# A nanobody against a VRR-NUC domain-containing protein

The starting design was a 126-residue nanobody, modelled with all three CDR loops against a VRR-NUC domain-containing protein.

Target: MKETTLEKYLVKEITKLNGLCLKWVAPGTRGVPDRIIIMPEGKTYFVEMKQEKGKLHPLQKYVHRQFENRDHRVYVLWNKEQVNTFIRMVGGTFGD

Starting design: QVQLVESGGGLVQAGGSLRLSCAVSGRTFLVASMGWFRQAPGKEREFVAGIYWRIGETYVADSAKGRFTISRDNAKNSVYLQMDSLKPEDTALYYCAASNQLVGKGFGSEEYIDYWGQGTQVTVSS

Here is the predicted structure of the unmutated complex.
């Protein structure tokens, strides 16, 4: 599945869950994740979209590590199965 | 950032059972997926079973289907591999692995594995 088709699917499914799946930029900082996802109850997620054989650019890897060093996970989604798993995770009520 | 420590390996007779444990510590919130791999002498390391950390869905390799079960204990931050009906070909060094990503079917590529344990030996005698 092409990255743009996968990304549109993600946006659609997040919208169905009453979330916002927004493209964003950080002026002066390249390599931030493609999407910030704002879910009900104050939950925030970062997502990078890739094709299955696509690789993160070194700058993206560096920025993702900076997020992770501050306890913010960046999900990298490269196929529909992963996107569906992500949707179930963010839309579900689990006993965390 | 995340440490993985396996235990529970040993010598067991064919047809027997063994439970491997993997204790997860450190910045465990980073973990999205966990799994077990194994490497027999002279062979490439291969995927055995995986679990999505938060939702509990599991995947098991065809070679282990029906015999091995992966599970998680949230209170103990531990992952288990229950191995039943063991065969001599299950003899291998078993590794616990963790990923910051939802790697599902991609777990076997090892490309997205962020942390590895040191391994625990399982030997199945005939």
């Amino acid at each position: 599945m092409k990255e743009t088709t996968l990304e549109k699917y993600l946006v659609k499914e997040i919208t169905k869950l009453n979330g916002l799946c927004l493209k964003w930029v950080a002026p002066g900082t390249r390599g931030v994740p493609d999407r910030i996802i704002i879910m009900p109850e104050g939950k925030t997620y970062f997502v990078e979209m890739k094709q299955e054989k696509g690789k993160l650019h070194p700058l993206q890897k560096y920025v993702h590590r900076q997020f992770e060093n501050r306890d913010h996970r960046v999900y990298v989604l490269w196929n529909k199965e992963q996107v569906n798993t992500f949707i179930r995770m963010v839309g579900g009520t689990f006993g965390d | 950032q995340v440490q993985l420590v396996e235990s529970g390996g040993g010598l067991v007779q064919a047809g027997g059972s063994l439970r491997l444990s993997c204790a997860v510590s450190g910045r465990t919130f980073l973990v999205a997926s966990m799994g077990w791999f194994r490497q027999a002498p002279g062979k490439e390391r291969e995927f055995v079973a995986g679990i999505y950390w938060r939702i509990g869905e599991t995947y098991v390799a065809d070679s282990a289907k029906g015999r091995f079960t992966i599970s998680r204990d949230n209170a103990k931050n531990s992952v288990y591999l229950q191995m039943d009906s063991l065969k001599p070909e299950d003899t291998a060094l078993y590794y616990c692995a963790a990923s910051n990503q939802l790697v599902g079917k991609g777990f076997g590529s090892e490309e997205y594995i962020d942390y590895w344990g040191q391994g625990t030996q399982v030997t199945v005698s005939s």

All structures and binding outcomes here were computed, not measured. Numbering is sequential along each chain, and residues are the binder's unless marked as the target's.

CDR1 lay along target residues 68–73. CDR2 met the target helix bearing T85, R88 and M89, while CDR3 reached that helix, the target strand at Y75 and V76, and target W78.

## 1. V31L/Y59N

The V31 backbone hydrogen-bonded to target R73; Y59 had no consistent partner. Following V31L/Y59N, predicted binding was essentially unchanged, and the start remained the working design. L31 lost the bond, but the N100 backbone gained one to the same arginine, perhaps compensating.

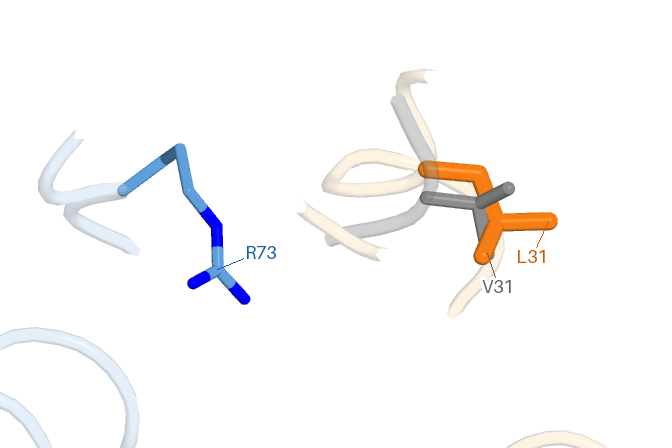
V31L beside target R73, with the old side chain gray, the new orange and the target blue. These views use one predicted model apiece and draw its polar contacts as dashes; the text counts only contacts that most of the models share.

## 2. R27H/F29Y/L102H

R27 formed a salt bridge with target D71, F29 lay against that aspartate, and L102 nestled against target Y75, T85 and F86. Introducing these substitutions sharply lowered predicted affinity. No reliable pose emerged. Polar histidine may suit the leucine's largely hydrophobic site poorly, though its effect was not isolated.

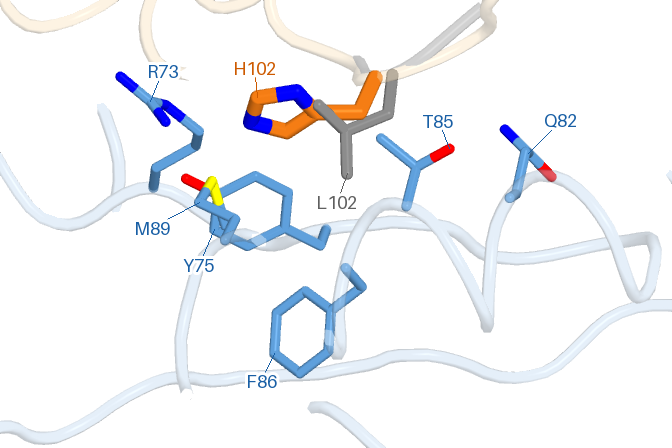
L102H overlaid on the working design's pose, near target Y75, T85 and F86.

## 3. R27Y/F29L/I55V

R27 also bonded to the backbone of target E68 and N69; F29 touched target D71, and I55 target M89 and F94. The outcome was a less stable modelled complex. Y27 replaced arginine's polar network with a hydrogen bond to target D71, and both smaller side chains lost packing. Any of these losses could have contributed.

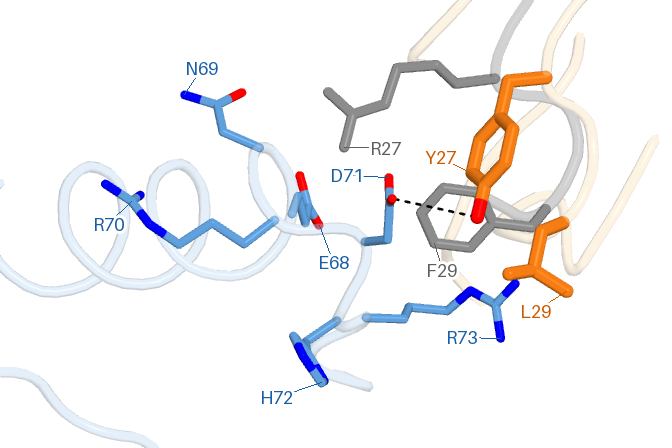
R27Y and F29L near target E68, N69, D71 and R73.

## 4. N100Y/L102E/Y112W

In CDR3, N100 grazed target E68 and R73, L102 occupied its hydrophobic site, and Y112 leaned on target W78. Following these substitutions, predicted binding was severely impaired, and the binder could not be placed confidently. The cost of burying glutamate's charge is one plausible cause.

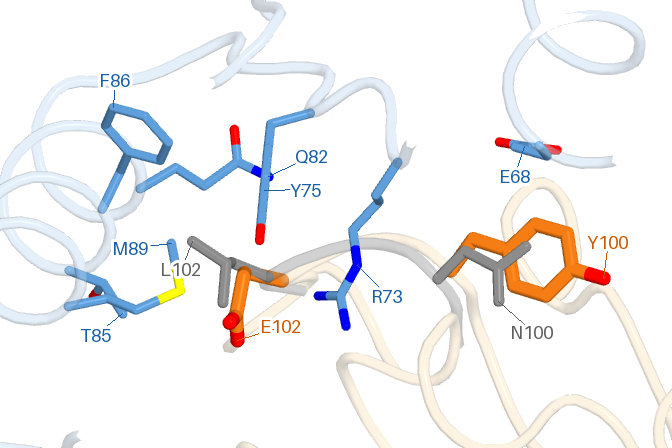
L102E and N100Y near target E68, R73, Y75 and F86.

## 5. M34L/E111A

M34 made no lasting contact, whereas E111 paired with target K55. Introducing M34L/E111A kept predicted affinity about level. The salt bridge vanished and Q101 gained contact with target W78, suggesting that the bridge was dispensable or easily offset.

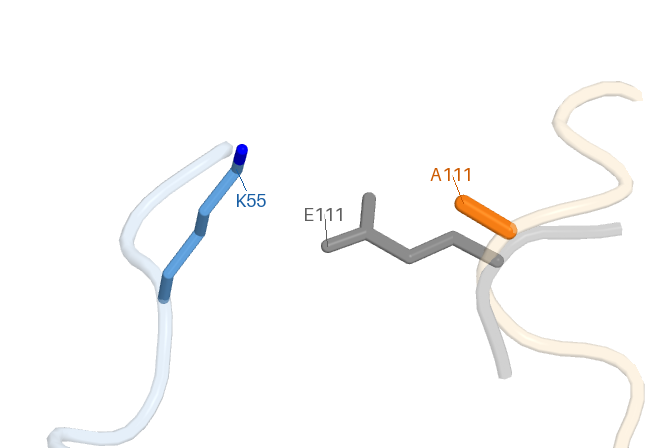
E111A beside target K55.

## 6. F29K/E57P/Y59K

F29 touched target D71 and R73, E57 paired with target R88, and Y59 had no partner. The predicted outcome was strong destabilization, with no dependable pose. Proline removes the charge and constrains the backbone, but either lysine could also have mattered.

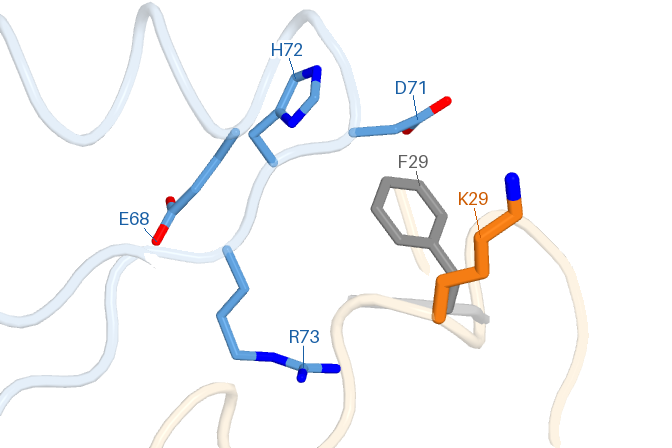
F29K near target D71 and R73.

## 7. Y59W/Y112D

Of these two tyrosines, only Y112 steadily touched the target, at W78. Following Y59W/Y112D, modelled binding was much the same. D112 formed a salt bridge with target K53, possibly making up for the lost aromatic packing.

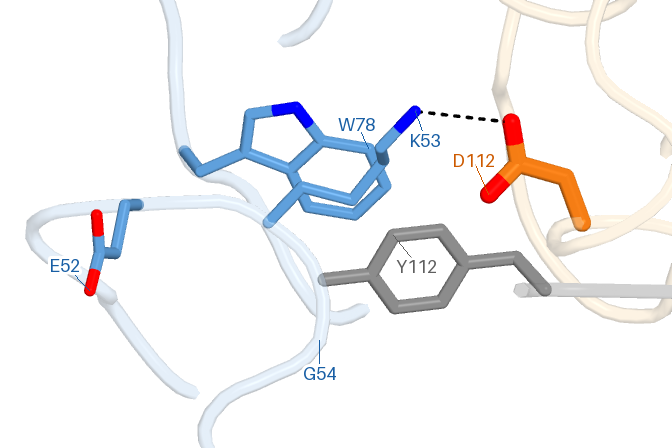
Y112D near target K53 and W78.

## 8. R54D/F107G

R54 in CDR2 held its positive charge near target R73; F107 in CDR3 lacked a regular partner. Introducing R54D/F107G raised predicted affinity, and this became the working design. D54 rested against target M89, while G107 made no steady contact. Relief of charge repulsion is a likely explanation, although the two substitutions were never separated.

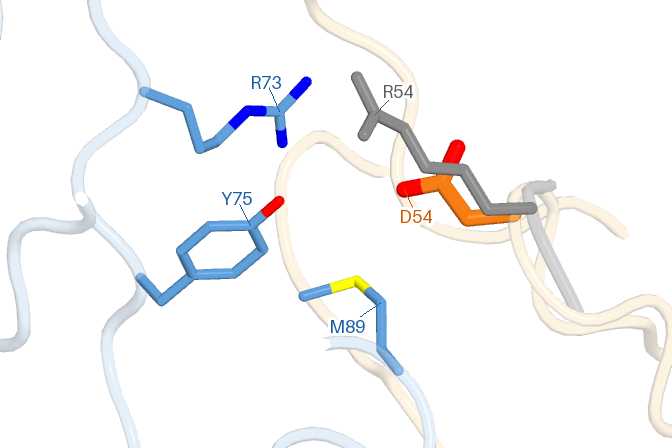
R54D near target R73, Y75 and M89.

## 9. R27Y/A32E

R27 engaged target D71 and the backbone of target E68, while A32 touched target R73. The outcome was a greatly destabilized modelled complex. Y27 kept only a hydrogen bond to target D71, whereas E32 gained a salt bridge to target R73 and a hydrogen bond to target Y75. Losing arginine, or stripping water from glutamate, may have outweighed those gains.

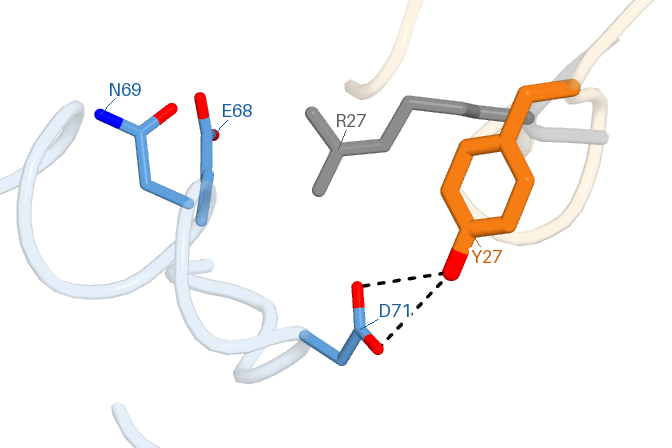
R27Y near target E68, N69 and D71.

## 10. A32V/G104F

A32 lay against target R73, and G104 brushed target E81. Following A32V/G104F, predicted binding improved, and both were carried forward. V32 reached target Y75 as well as R73, plausibly filling space that alanine left open. F104 found no lasting partner but may have acted indirectly, since neighbouring K105 now met target E81.

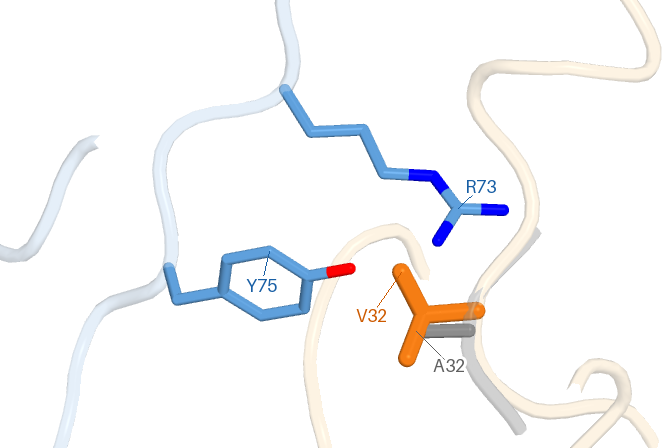
A32V beside target R73 and Y75.

## 11. R27M/D54S/Y112F

In the working design, R27 paired with target D71, D54 now paired with target R73, and Y112 touched target K53 and W78. Introducing these substitutions greatly lowered expected affinity. Both salt bridges disappeared, as did a hydrogen bond to the backbone of target K53, so the loss of polar contacts was probably responsible.

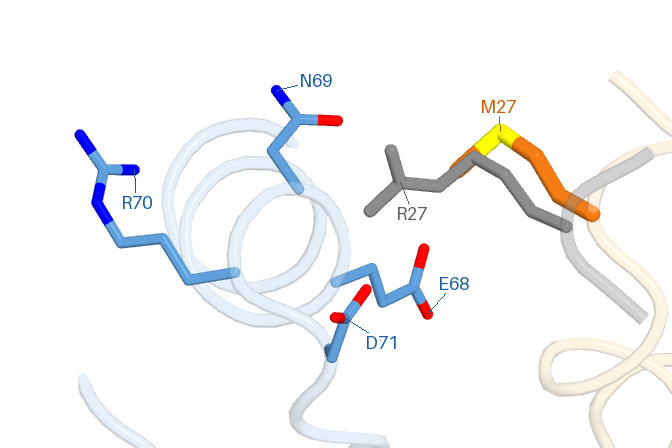
R27M near target E68, N69 and D71.

## 12. V31I/M34L/K105G

V31 bonded to target R73, M34 had no partner, and K105 touched target E81 near the like-charged target R88. The modelled complex came out about as stable as before, and nothing was carried forward. I31 preserved the backbone bond. G105 shed both packing and repulsion, which may have cancelled out.

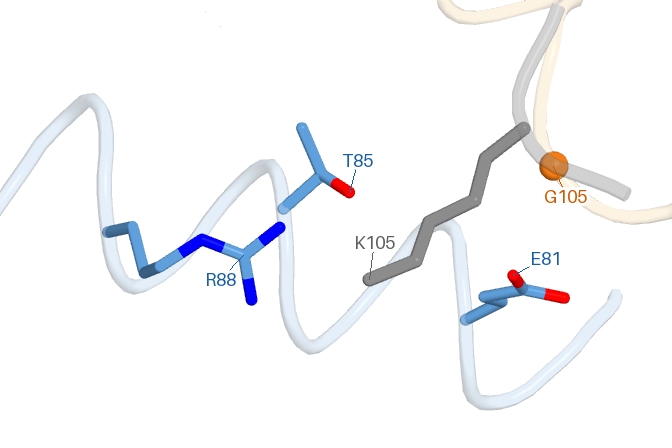
K105G near target E81, T85 and R88.

## 13. Y52D/Y112W

Y52 rested on target T85, and Y112 on target K53 and W78. Following Y52D/Y112W, predicted binding fell steeply. D52 scarcely reached the threonine, W112 retained only target W78, and D54 lost target M89. Because position 112 had tolerated aspartate, weakened CDR2 packing seems the likelier cause.

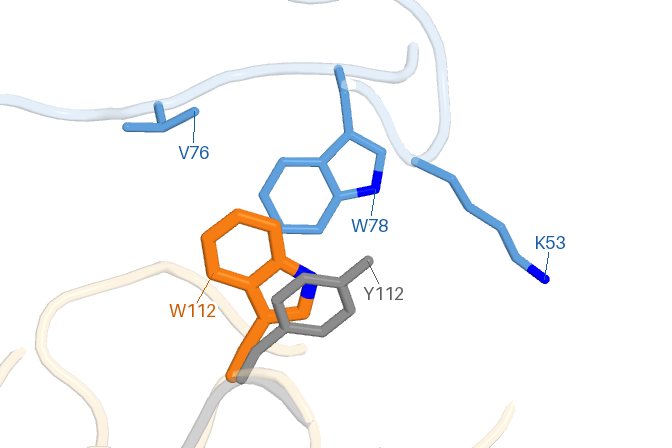
Y112W near target K53, V76 and W78.

## 14. F29S/V31I

F29 lay against target D71, and both residues bonded to target R73 through their backbones. Introducing F29S/V31I lowered predicted affinity. The backbone bonds survived, S29 hydrogen-bonded to target D71, and L30 gained packing, but these perhaps failed to replace the ring.

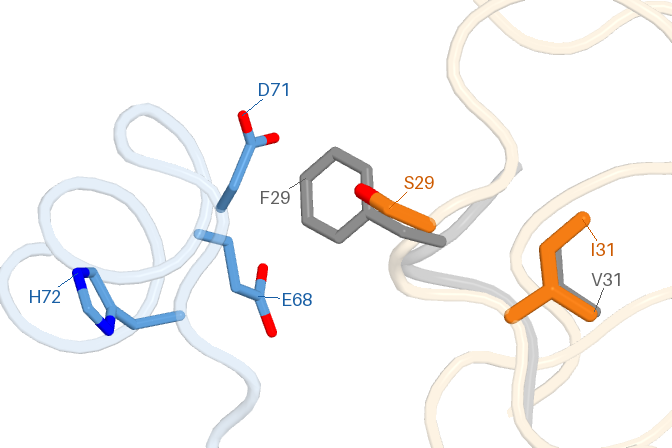
F29S and V31I near target E68, D71 and H72.

## 15. F29Y/I55L

F29 contacted target D71 and R73, and I55 contacted target M89. The computed outcome was a destabilized complex. Y29 added packing against target R73, and L55 against target R88 and F94, so the contacts did not explain the decline.

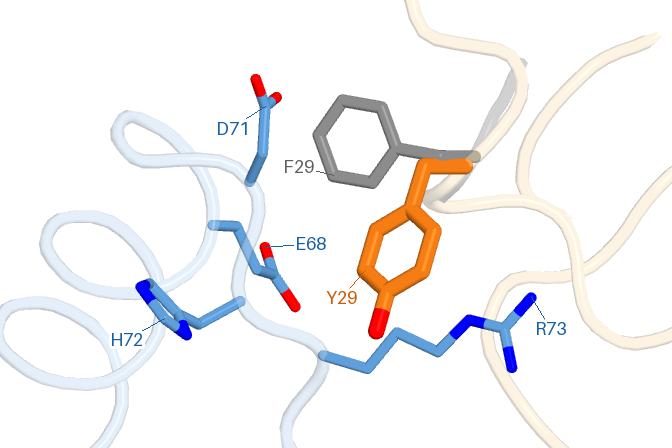
F29Y near target D71, H72 and R73.

## 16. F29S/K105G/E110F

F29 rested on target D71, K105 sat by target E81 and R88, and E110 had no stable contact. Following these substitutions, predicted binding improved, and all three entered the working design.

S29 kept its backbone bond, L30 gained target D71 and R73, and L102 added packing against target Q82. The repulsion from target R88 disappeared, while F110 found no partner. Neither F29S nor K105G had brought a gain in earlier combinations, so the benefit may reflect E110F or the changed context.

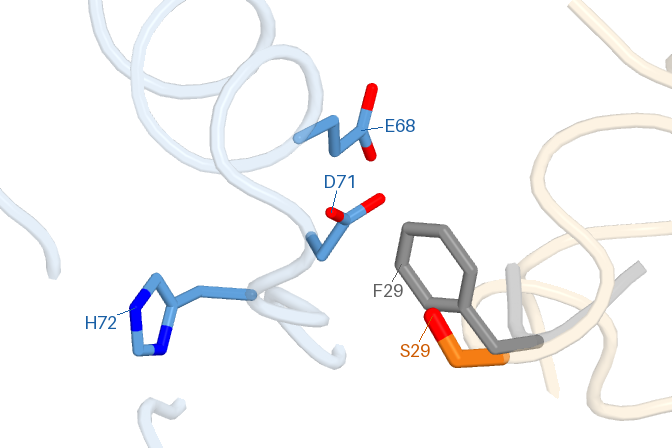
F29S near target E68, D71 and H72.

## 17. R27L/Q101W

R27 held target N69 and D71, while Q101 hydrogen-bonded to the backbone of target V74 and V76. Introducing R27L/Q101W drastically lowered predicted affinity, leaving no trustworthy pose. Leucine cannot form a salt bridge, and bulky tryptophan probably could not reproduce the amide's bonds along the strand.

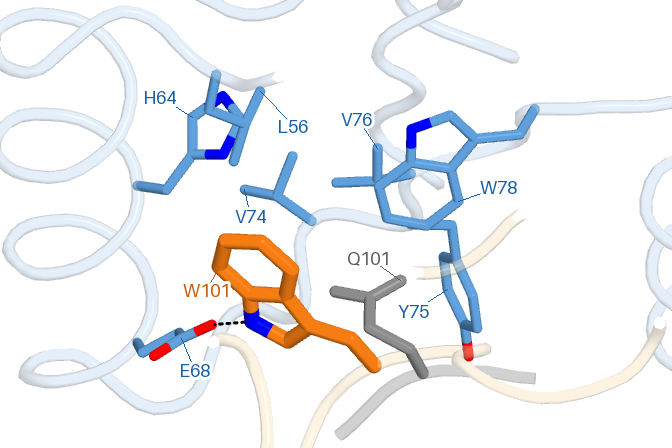
Q101W near target V74, Y75, V76 and W78.

## 18. Y52F/G105N

Y52 lay on target T85, and G105 skimmed target E81. The predicted outcome was a much less stable complex. F52 kept its packing, but G106 lost its backbone bond to target E81 and L102 its packing against target Q82, despite gains elsewhere. Replacing glycine may have reshaped CDR3, though the missing tyrosine hydroxyl could also have mattered.

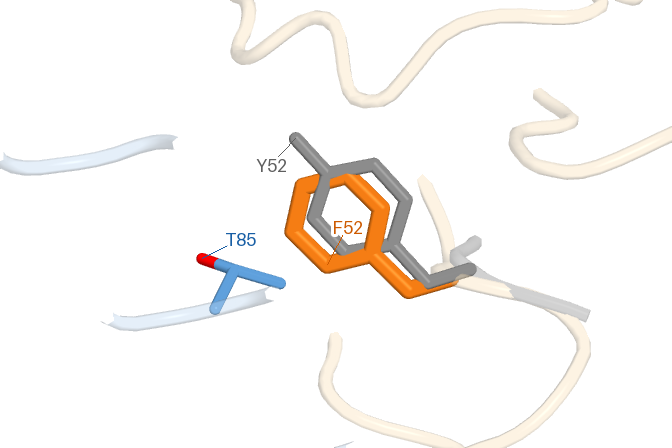
Y52F beside target T85.

## The final design and the target's preferences

Design 16 was best overall, carrying F29S/A32V/R54D/G104F/K105G/F107G/E110F. Its interface was confidently modelled, and its predicted binding was far better than the starting design's.

Final design: QVQLVESGGGLVQAGGSLRLSCAVSGRTSLVVSMGWFRQAPGKEREFVAGIYWDIGETYVADSAKGRFTISRDNAKNSVYLQMDSLKPEDTALYYCAASNQLVFGGGGSFEYIDYWGQGTQVTVSS

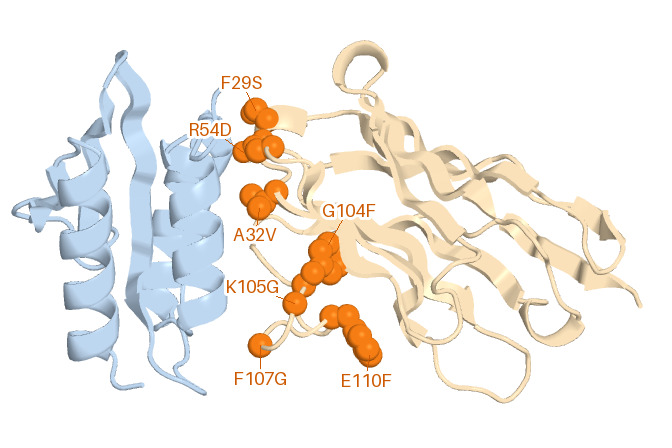
The final complex, with the target pale blue, the binder pale orange and substituted side chains as orange spheres.

In CDR1, the predictions favored arginine at 27 for target N69 and D71, leucine packing at 30, backbone bonds from 29 and 31 to target R73, and a small hydrophobic residue at 32 against target R73 and Y75. In CDR2, they favored tyrosine at 52 on target T85, isoleucine at 55 on target M89, and acids at 54 and 57 facing target R73 and R88.

In CDR3, they favored glutamine at 101 along the target strand, leucine at 102 against target T85 and F86, and glycines at 105–107, the last two bonding through their backbones to target E81. Positions 59, 111 and 112 tolerated some changes.

With the caution that substitutions always came in groups, the predictions argued against replacing R27, Y52 or Q101, making 102 polar, or placing positive charge beside the target's arginines. Extra contacts alone did not ensure better predicted binding.